Shaping an antibody Fv against a bacterial phosphatase-like domain

How does an antibody hold a surface that mixes aromatic rings, exposed backbone and charges of both signs? It must cover the nonpolar groups while leaving the polar ones a partner or access to water. That is the problem at this site, made mostly of loops, on a beta-lactamase hydrolase-like protein phosphatase-like domain-containing protein from Gammaproteobacteria.

Target sequence: MPDSTQDNTQDNLRYIKLTDTVAASPQITADDMSAVAAAGYKIVINNRPDGEAMGQPTSEELRQAAEAAGLEYHYYPLNAFNYPGDDLSAMAALFDDPRGVFAFCRSGTRSSNLWISSRSGDAQGQARQHAQQLGFDVSMSMA

Starting Fv: VH: QVQLVQSGAEVKKPGASVKVSCKAFGYTFTTYNIHWVRQAPGQGLEWVGWINPKYGFTNYAQKFQGRVTMTRDTSISTAYMELSRLRSDDTAVYYCARPHEENDNLGIWGQGTMVTVSS VL: DIQMTQSPSSVSASVGDRVTIACRASESIGMTLNWYQQRPGKAPQLLIYAASNLASGVPSRFSGSGSGTDFTLTINSLQPEDFATYYCQQGAGFPVTFGGGTKLEIK

Modelled complex:
């Protein structure tokens, strides 16, 4: 997770706002979902495949916690074989939702690059530059 | 049945470019990334990069950044890898590969294309 | 990049022997490790995915184990067709990386 003046903390939750409505975060826990809701986000995207690390919460555990907190949950796992996944237009629609999106993976890097890749035209280059200035490695979204 | 079929062997001089093709059969071409992996004679496997055929995004190993270009033509289900400013140490067999259905491996491989760079 | 270290670089064995090949990742990759077999002059073929799952058509004398950083490939009762080079590979971290290979030779 990059060090940035855009770094935000809510109830010990750490995340970076990519836009007013889009956040990227390292791995969260089931207990973090109430803080995500309290921060004003309505949609959670989990970009981390199950089984990447010992002790990693499963997608099913996180889905249950998200829904208990009133959040919409999406599992969209990304790895070095499948990036940017199989339905980028669906992800773009989620990132455009004004209710607010909180996306996470191990460090936030996959999630921030997914957001960049989902942008169209000149907005994609601008998003990449913005994420890079926030300290993210943006190499996954290069076209 | 699913297969990847590559273009034939190439002999090039240092400084030239080579473009290798990889044609997909038996599945919807845009479903899986196409990876390129090379192997110099007597050496191990070296990942070069991937292209996403649906959207055209690419990711290249740092070693090849600036010299490799991956493209595709979805109308003929074909991916391409072009390597420029060739050197003798680019002599290798170049493979294309795609993941199997779980998207966590390279389960389908082309037959390989030998590229020989000699003066 | 996640470095994948294989050992040994080569091993000499006889038909019927049991062989183990090790692969170590420079950081934890969970169970996201694949094994490939490459016979001379041929493309690699997927042997094992997700540390321990046999790919379609792979004989049961092959097995994989491990998680985190330390993984093994085991071949029970070697057959003549098993003399090949074996590679491990990870794709949890970007970029994809391979181990250096282990050549299995007839004694």
């Amino acid at each position: 997770m990059p060090d940035s003046t855009q770094d935000n903390t809510q109830d010990n939750l750490r995340y970076i706002k990519l836009t007013d409505t889009v956040a990227a975060s390292p791995q969260i826990t089931a207990d973090d979902m109430s803080a995500v809701a309290a921060a004003g986000y309505k949609i959670v995207i989990n970009n981390r495949p199950d089984g990447e690390a010992m002790g990693q919460p499963t997608s099913e555990e996180l889905r249950q916690a998200a829904e208990a907190a009133g959040l919409e949950y999406h599992y969209y796992p990304l790895n070095a074989f499948n990036y940017p996944g199989d339905d980028l237009s669906a992800m773009a629609a989620l990132f455009d939702d004004p209710r607010g999106v909180f996306a996470f993976c191990r460090s936030g890097t996959r999630s921030s690059n997914l957001w960049i890749s989902s942008r169209s035209g000149d907005a994609q280059g601008q998003a990449r530059q913005h994420a890079q200035q926030l300290g993210f490695d943006v190499s996954m979204s290069m076209a | 049945q699913v297969q990847l079929v590559q273009s034939g062997a190439e002999v090039k001089k240092p400084g030239a470019s080579v473009k290798v093709s990889c044609k997909a059969f038996g599945y919807t071409f845009t479903t899986y990334n196409i990876h390129w992996v090379r192997q110099a004679p007597g050496q191990g496997l070296e990942w070069v990069g991937w292209i996403n055929p649906k959207y055209g995004f690419t990711n290249y190993a740092q070693k090849f950044q600036g010299r490799v270009t991956m493209t595709r033509d979805t109308s003929i289900s074909t991916a391409y890898m072009e390597l420029s400013r060739l050197r003798s140490d680019d002599t290798a067999v170049y493979y294309c590969a795609r993941p199997h259905e779980e998207n966590d491996n390279l389960g389908i491989w082309g037959q390989g294309t030998m590229v020989t760079v000699s003066s | 990049d996640i470095q994948m270290t294989q050992s040994p670089s080569s091993v000499s064995a006889s038909v019927g022997d049991r062989v183990t090949i090790a692969c170590r990742a420079s950081e934890s990759i969970g169970m996201t490790l694949n094994w490939y077999q490459q016979r001379p002059g041929k493309a690699p073929q997927l042997l094992i995915y997700a540390a321990s799952n046999l790919a379609s058509g792979v004989p049961s004398r092959f097995s994989g184990s491990g998680s985190g950083t330390d993984f093994t490939l085991t071949i029970n009762s070697l057959q003549p067709e098993d003399f090949a080079t074996y590679y491990c590979q990870q794709g949890a971290g970007f970029p994809v990386t391979f181990g250096g290979g282990t050549k299995l030779e007839i004694k």

All structures and binding outcomes here are computational estimates, and none has been measured. HC and LC mark the antibody's heavy and light chains, and residues without a chain label belong to the target. Numbering runs sequentially along each chain. Each mutant is compared with the parent, the best design up to that point.

1. What does HC N33Q/W50F, spanning CDR-H1 and CDR-H2, do? It is predicted to be severely damaging, and the parent stays. In the parent, HC Asn33 hydrogen-bonds to the backbone of Phe81 and Tyr83, while HC Trp50 bonds to the Ala80 backbone and rests against Tyr83. The mutant cannot be placed reliably on the target. A longer amide and a ring without the indole NH could both upset these bonds, but their effects cannot be separated.

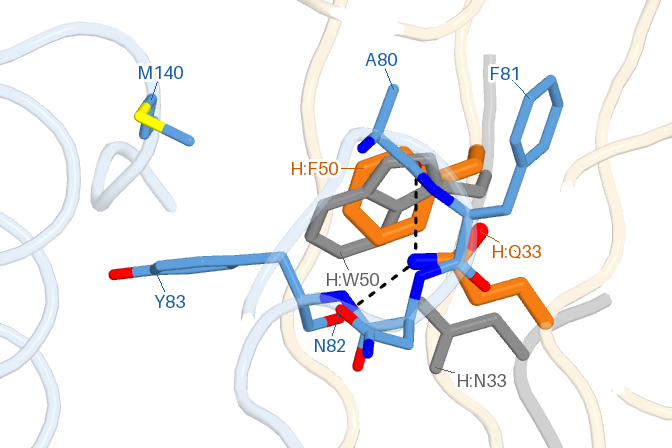
HC N33Q/W50F with old side chains in gray, new ones in orange, and target Ala80, Phe81, Asn82, Tyr83 and Met140 in blue. Each close-up shows one of several predicted models, with close polar atoms joined by dashes; the text counts only contacts that most of the models share.

2. How does LC G93S in CDR-L3 fare? The predicted effect is negative, so glycine remains. LC Gly93 only grazes Ala80, and serine adds just a faint contact with Arg106. These contacts do not explain the loss, though the loop may need glycine's backbone freedom.

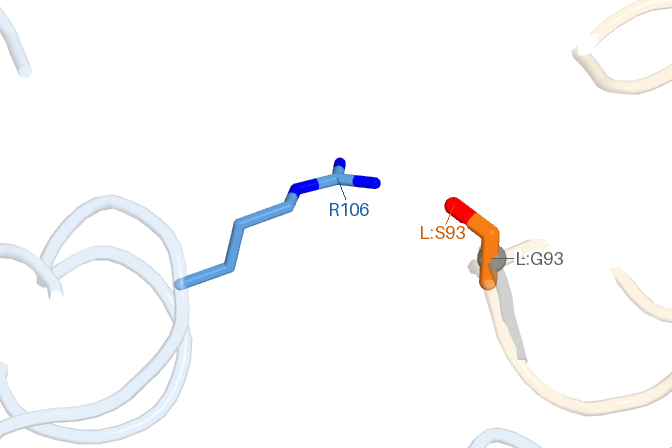
LC G93S beside target Arg106.

3. What happens when LC F94K puts a charge in CDR-L3? The mutation is predicted to weaken binding greatly and is dropped. LC Phe94 lies against Asn79, Ala80, Tyr83, Arg110 and Met140, whereas the mutant yields no dependable model of the complex. Lysine probably suffers both from losing the ring's broad packing surface and from bringing a positive charge near Arg110.

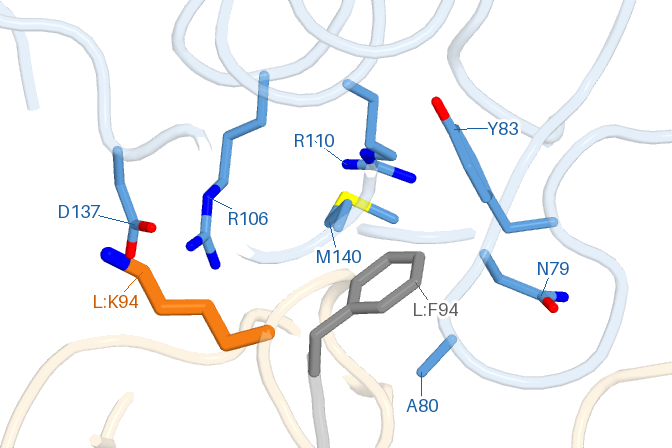
LC F94K among target residues including Asn79, Ala80, Tyr83, Arg110 and Met140.

4. What follows from HC F57I in CDR-H2? It is predicted to be tolerated, with no gain that would replace the parent. HC Phe57 packs against Pro84, Leu88, Ser117 and Ala143, while isoleucine only brushes the first two. The ring's extra contacts therefore seem to contribute little.

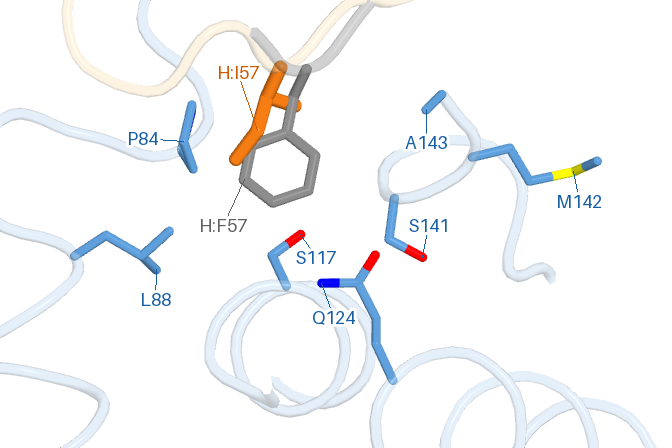
HC F57I with target residues including Pro84, Leu88, Ser117 and Ala143.

5. Does HC N59L, also in CDR-H2, change anything? The predicted effect is neutral, and the parent stands. Asparagine lightly touches Ser139 and Met140, and leucine packs against Ser139. Nearby, HC Tyr55 gains contact with Pro84, HC Phe57 meets Ser141, and HC Thr58 forms a backbone hydrogen bond with Met142. Added contacts evidently need not improve a design.

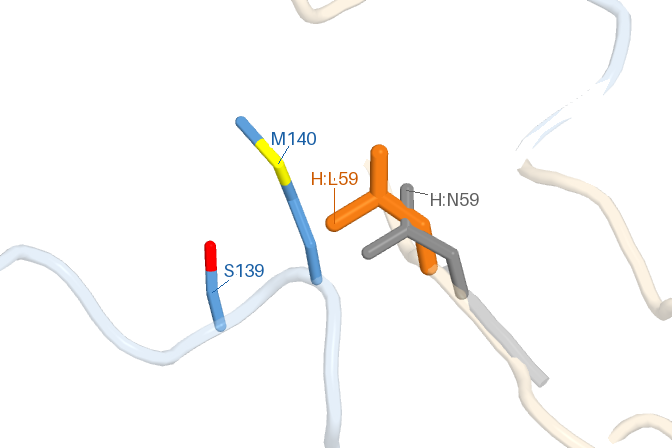
HC N59L beside target Ser139 and Met140.

6. How does CDR-H1 respond to HC N33P? The mutation is predicted to be highly damaging and is discarded. Proline barely reaches Phe81 and cannot make asparagine's hydrogen bonds to the Phe81 and Tyr83 backbone. HC His35 also loses its bond to Phe81, and HC Asn103 its contacts with Asn79 and Asn82. New CDR-H2 contacts, including a bond from HC Asn52 to Tyr83, apparently cannot compensate. The missing amide and proline's rigid backbone may both matter.

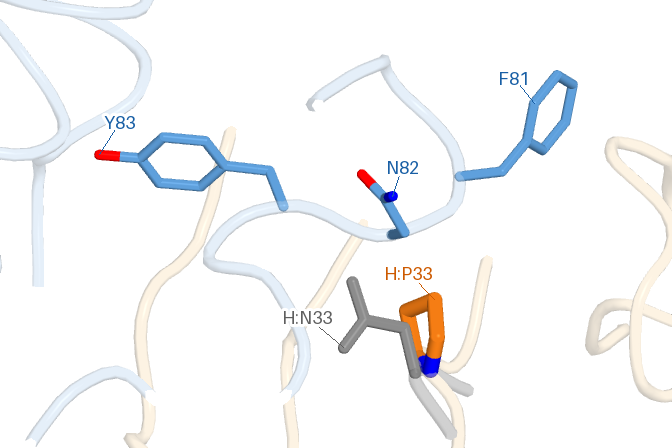
HC N33P next to target Phe81, Asn82 and Tyr83.

7. What comes of HC N105Q/LC A92L, one mutation in each CDR3? The pair is predicted to strengthen binding, and this mutant becomes the parent. HC Asn105 only skims Phe81, whereas glutamine packs against it. LC Ala92 hardly reaches Glu52 and Arg110, whereas leucine lies against Glu52 and Arg106. HC Pro99 joins the packing around Phe81, LC Met31 gains a backbone bond with Glu52, and the bond to Asn79 passes from HC Asn103 to HC Asp104, although HC Trp50 loses its bond to Ala80. Longer side chains plausibly fill gaps, but neither mutation can be credited alone.

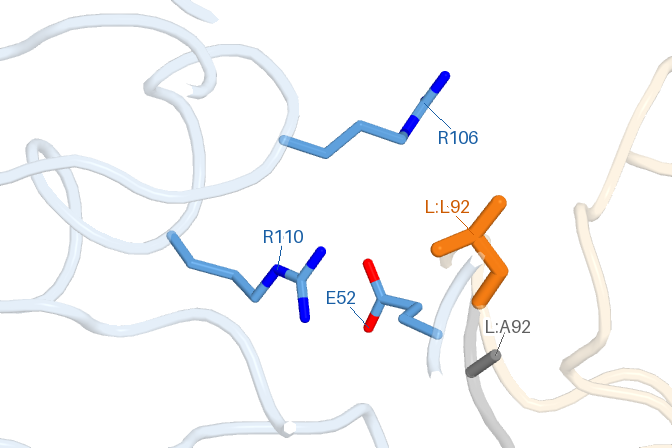
LC A92L with target Glu52, Arg106 and Arg110.

8. What is the effect of HC D104N, which removes a charge from CDR-H3? It is predicted to weaken binding sharply, so aspartate stays. HC Asp104 bonds to Asn79 through its backbone, while asparagine makes only glancing contact with Asn79 and Phe81. The bond from HC Lys54 to Asp86 and the packing of LC Met31 on Ala53 also disappear. Since both residues have the same backbone, the carboxylate may act indirectly by setting the loop's position.

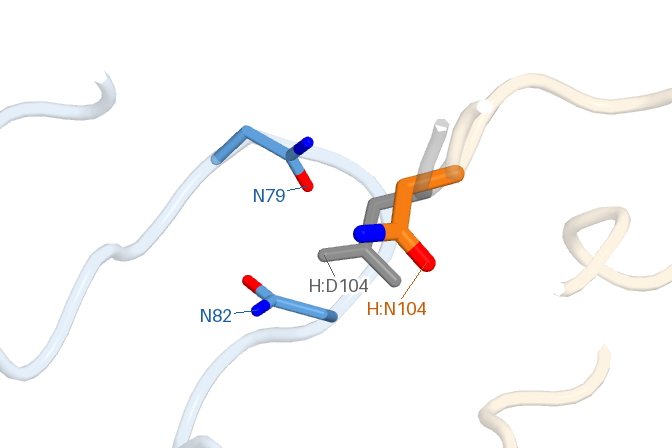
HC D104N near target Asn79 and Asn82.

9. Does HC T31S in CDR-H1 matter? It is predicted to be tolerated, leaving the parent unchanged. Threonine scarcely touches Asp86, and serine has no lasting contact with the target. The lost methyl group appears to do little at this edge of the interface.

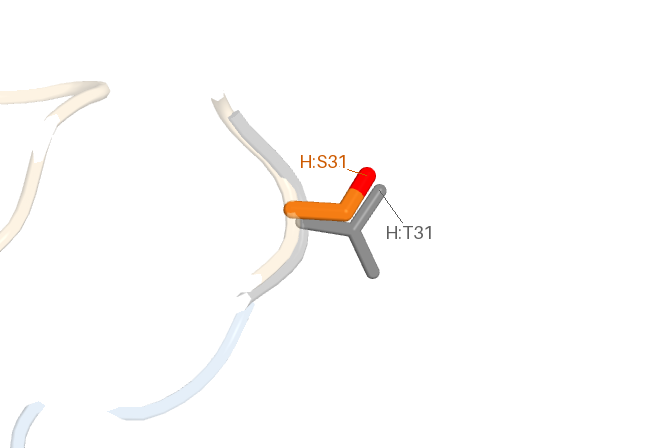
HC T31S, with no target residue close enough to be drawn.

10. What does LC L92Y do in CDR-L3? The predicted effect is strongly negative, and leucine is retained. Tyrosine keeps the packing against Arg106 and adds a hydrogen bond to it, but gives up leucine's contact with Glu52. The contacts alone hardly account for so large a loss. A long, rigid ring may fit this space less well than a branched aliphatic group.

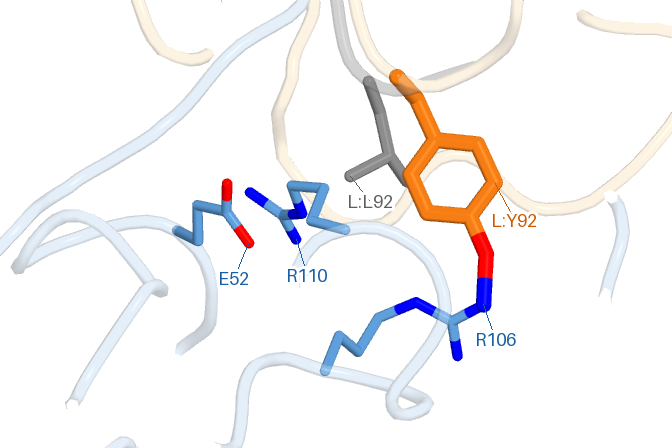
LC L92Y with target Glu52, Arg106 and Arg110.

11. How does LC M31L in CDR-L1 turn out? It is predicted to be advantageous and is carried forward. Both residues share a backbone-to-backbone hydrogen bond with Glu52, but methionine packs only on Ala53, while leucine covers Glu52, Ala53 and Met54. Its branched, less flexible side chain probably matches this target loop better, enough to outweigh a lost bond from HC Lys54 to Asp86.

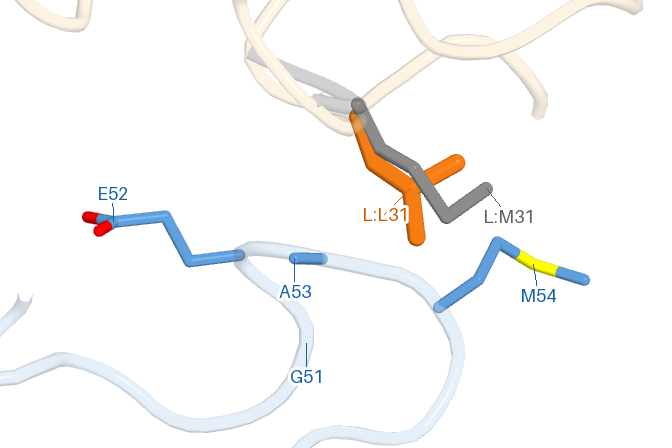
LC M31L alongside target Gly51, Glu52, Ala53 and Met54.

12. What happens when LC G30D puts a charge in CDR-L1? The predicted effect is positive, and the mutant takes over as parent. Glycine has only slight contact with Glu52 and Ala53. Aspartate forms salt bridges with Arg48 and Arg106 and packs against Ala53 and Arg106. It also sits near the like charge of Glu52, a cost the arginines seem to repay. Elsewhere, HC Trp50 meets Pro84, and HC Lys54 and HC Tyr55 bond to the backbone of Asp86 and Ser89, respectively.

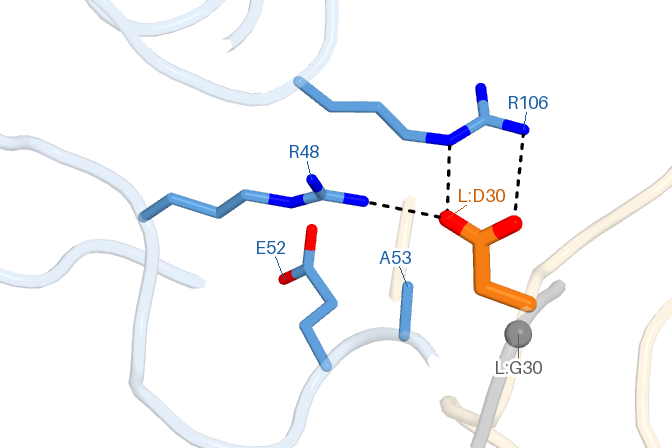
LC G30D among target Arg48, Glu52, Ala53 and Arg106.

13. What results from HC D104Y/LC V96R, which alters both CDR3 loops? The combination is predicted to be very damaging and is set aside. In the parent, the HC Asp104 backbone bonds to Asn79 and LC Val96 lies against Phe81. No trustworthy bound arrangement emerges for the mutant. Arginine may force bulk and charge against Phe81, and losing the aspartate is already costly in HC D104N, so either mutation or both could be responsible.

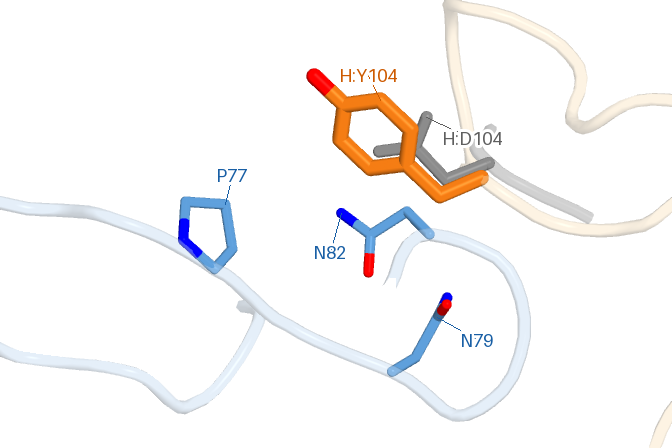
HC D104Y near target Pro77, Asn79 and Asn82.

14. How does HC P99Y in CDR-H3 affect the design? It is predicted to weaken binding markedly, and proline stays. Tyrosine preserves proline's contact with Phe81 and adds one with Asn82, but the hydrogen bonds from HC Asp104 to Asn79 and from HC Tyr55 to Ser89 are lost. Compact, rigid proline may hold CDR-H3 in a shape that the larger ring disturbs.

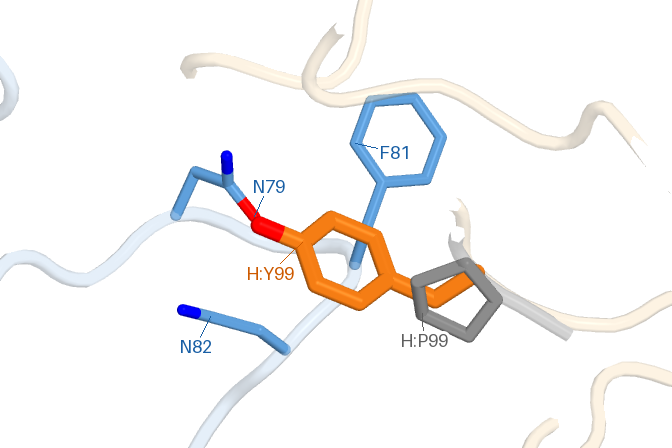
HC P99Y beside target Asn79, Phe81 and Asn82.

15. What about LC N34M in CDR-L1? The predicted effect is negative, so the parent is kept. Old and new side chains alike only graze Phe81, which offers no local explanation. HC Trp50 loses contact with Pro84 and HC Tyr55 loses its bond to Ser89, so methionine may shift how the two chains sit together.

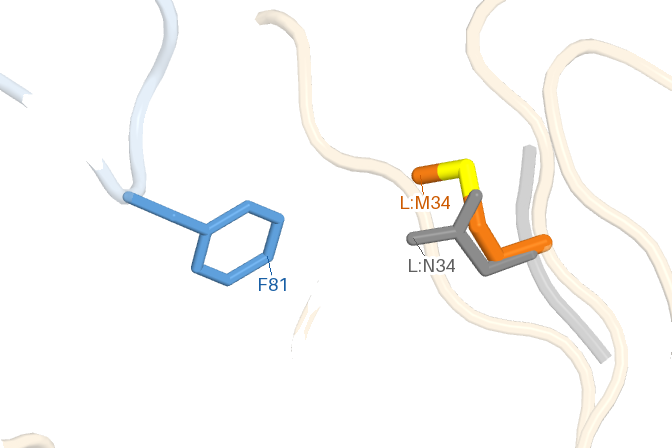
LC N34M near target Phe81.

The best design overall is mutant 12, which carries HC N105Q and LC G30D/M31L/A92L. Its interface is modelled with confidence, and it is predicted to bind far better than the starting Fv.

Final Fv: VH: QVQLVQSGAEVKKPGASVKVSCKAFGYTFTTYNIHWVRQAPGQGLEWVGWINPKYGFTNYAQKFQGRVTMTRDTSISTAYMELSRLRSDDTAVYYCARPHEENDQLGIWGQGTMVTVSS VL: DIQMTQSPSSVSASVGDRVTIACRASESIDLTLNWYQQRPGKAPQLLIYAASNLASGVPSRFSGSGSGTDFTLTINSLQPEDFATYYCQQGLGFPVTFGGGTKLEIK

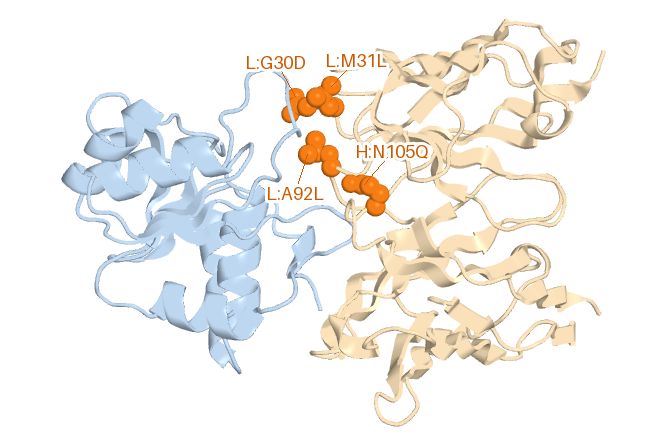
The final complex, with the target in pale blue, the antibody in pale orange and the side chains that differ from the start as orange spheres.

What does this target want from a binder? The predictions favor a close, uncharged enclosure for Phe81, built from HC His35, HC Pro99, HC Gln105, HC Leu106, LC Gln89 and LC Val96. Beside it, they favor an aromatic ring at LC 94 against Ala80, Tyr83 and Met140. Hydrogen bonds secure the same target loop through a short amide at HC 33, histidine at HC 35, and the backbones of LC Gly91 and HC Asp104.

At the charged patch, the predictions favor an acid at LC 30 facing Arg48 and Arg106, with leucine at LC 31 along Glu52 to Met54. Leucine also suits LC 92, although its gain is seen only together with HC Gln105. HC 31, HC 57 and HC 59 accept the substitutions tried without benefit.

The changes to avoid, as modelled, are a positive charge at LC 94 and possibly LC 96, tyrosine at LC 92 or HC 99, proline at HC 33, and loss of the acid at HC 104. LC Gly93 and LC Asn34 are also best kept, even though they hardly touch the target.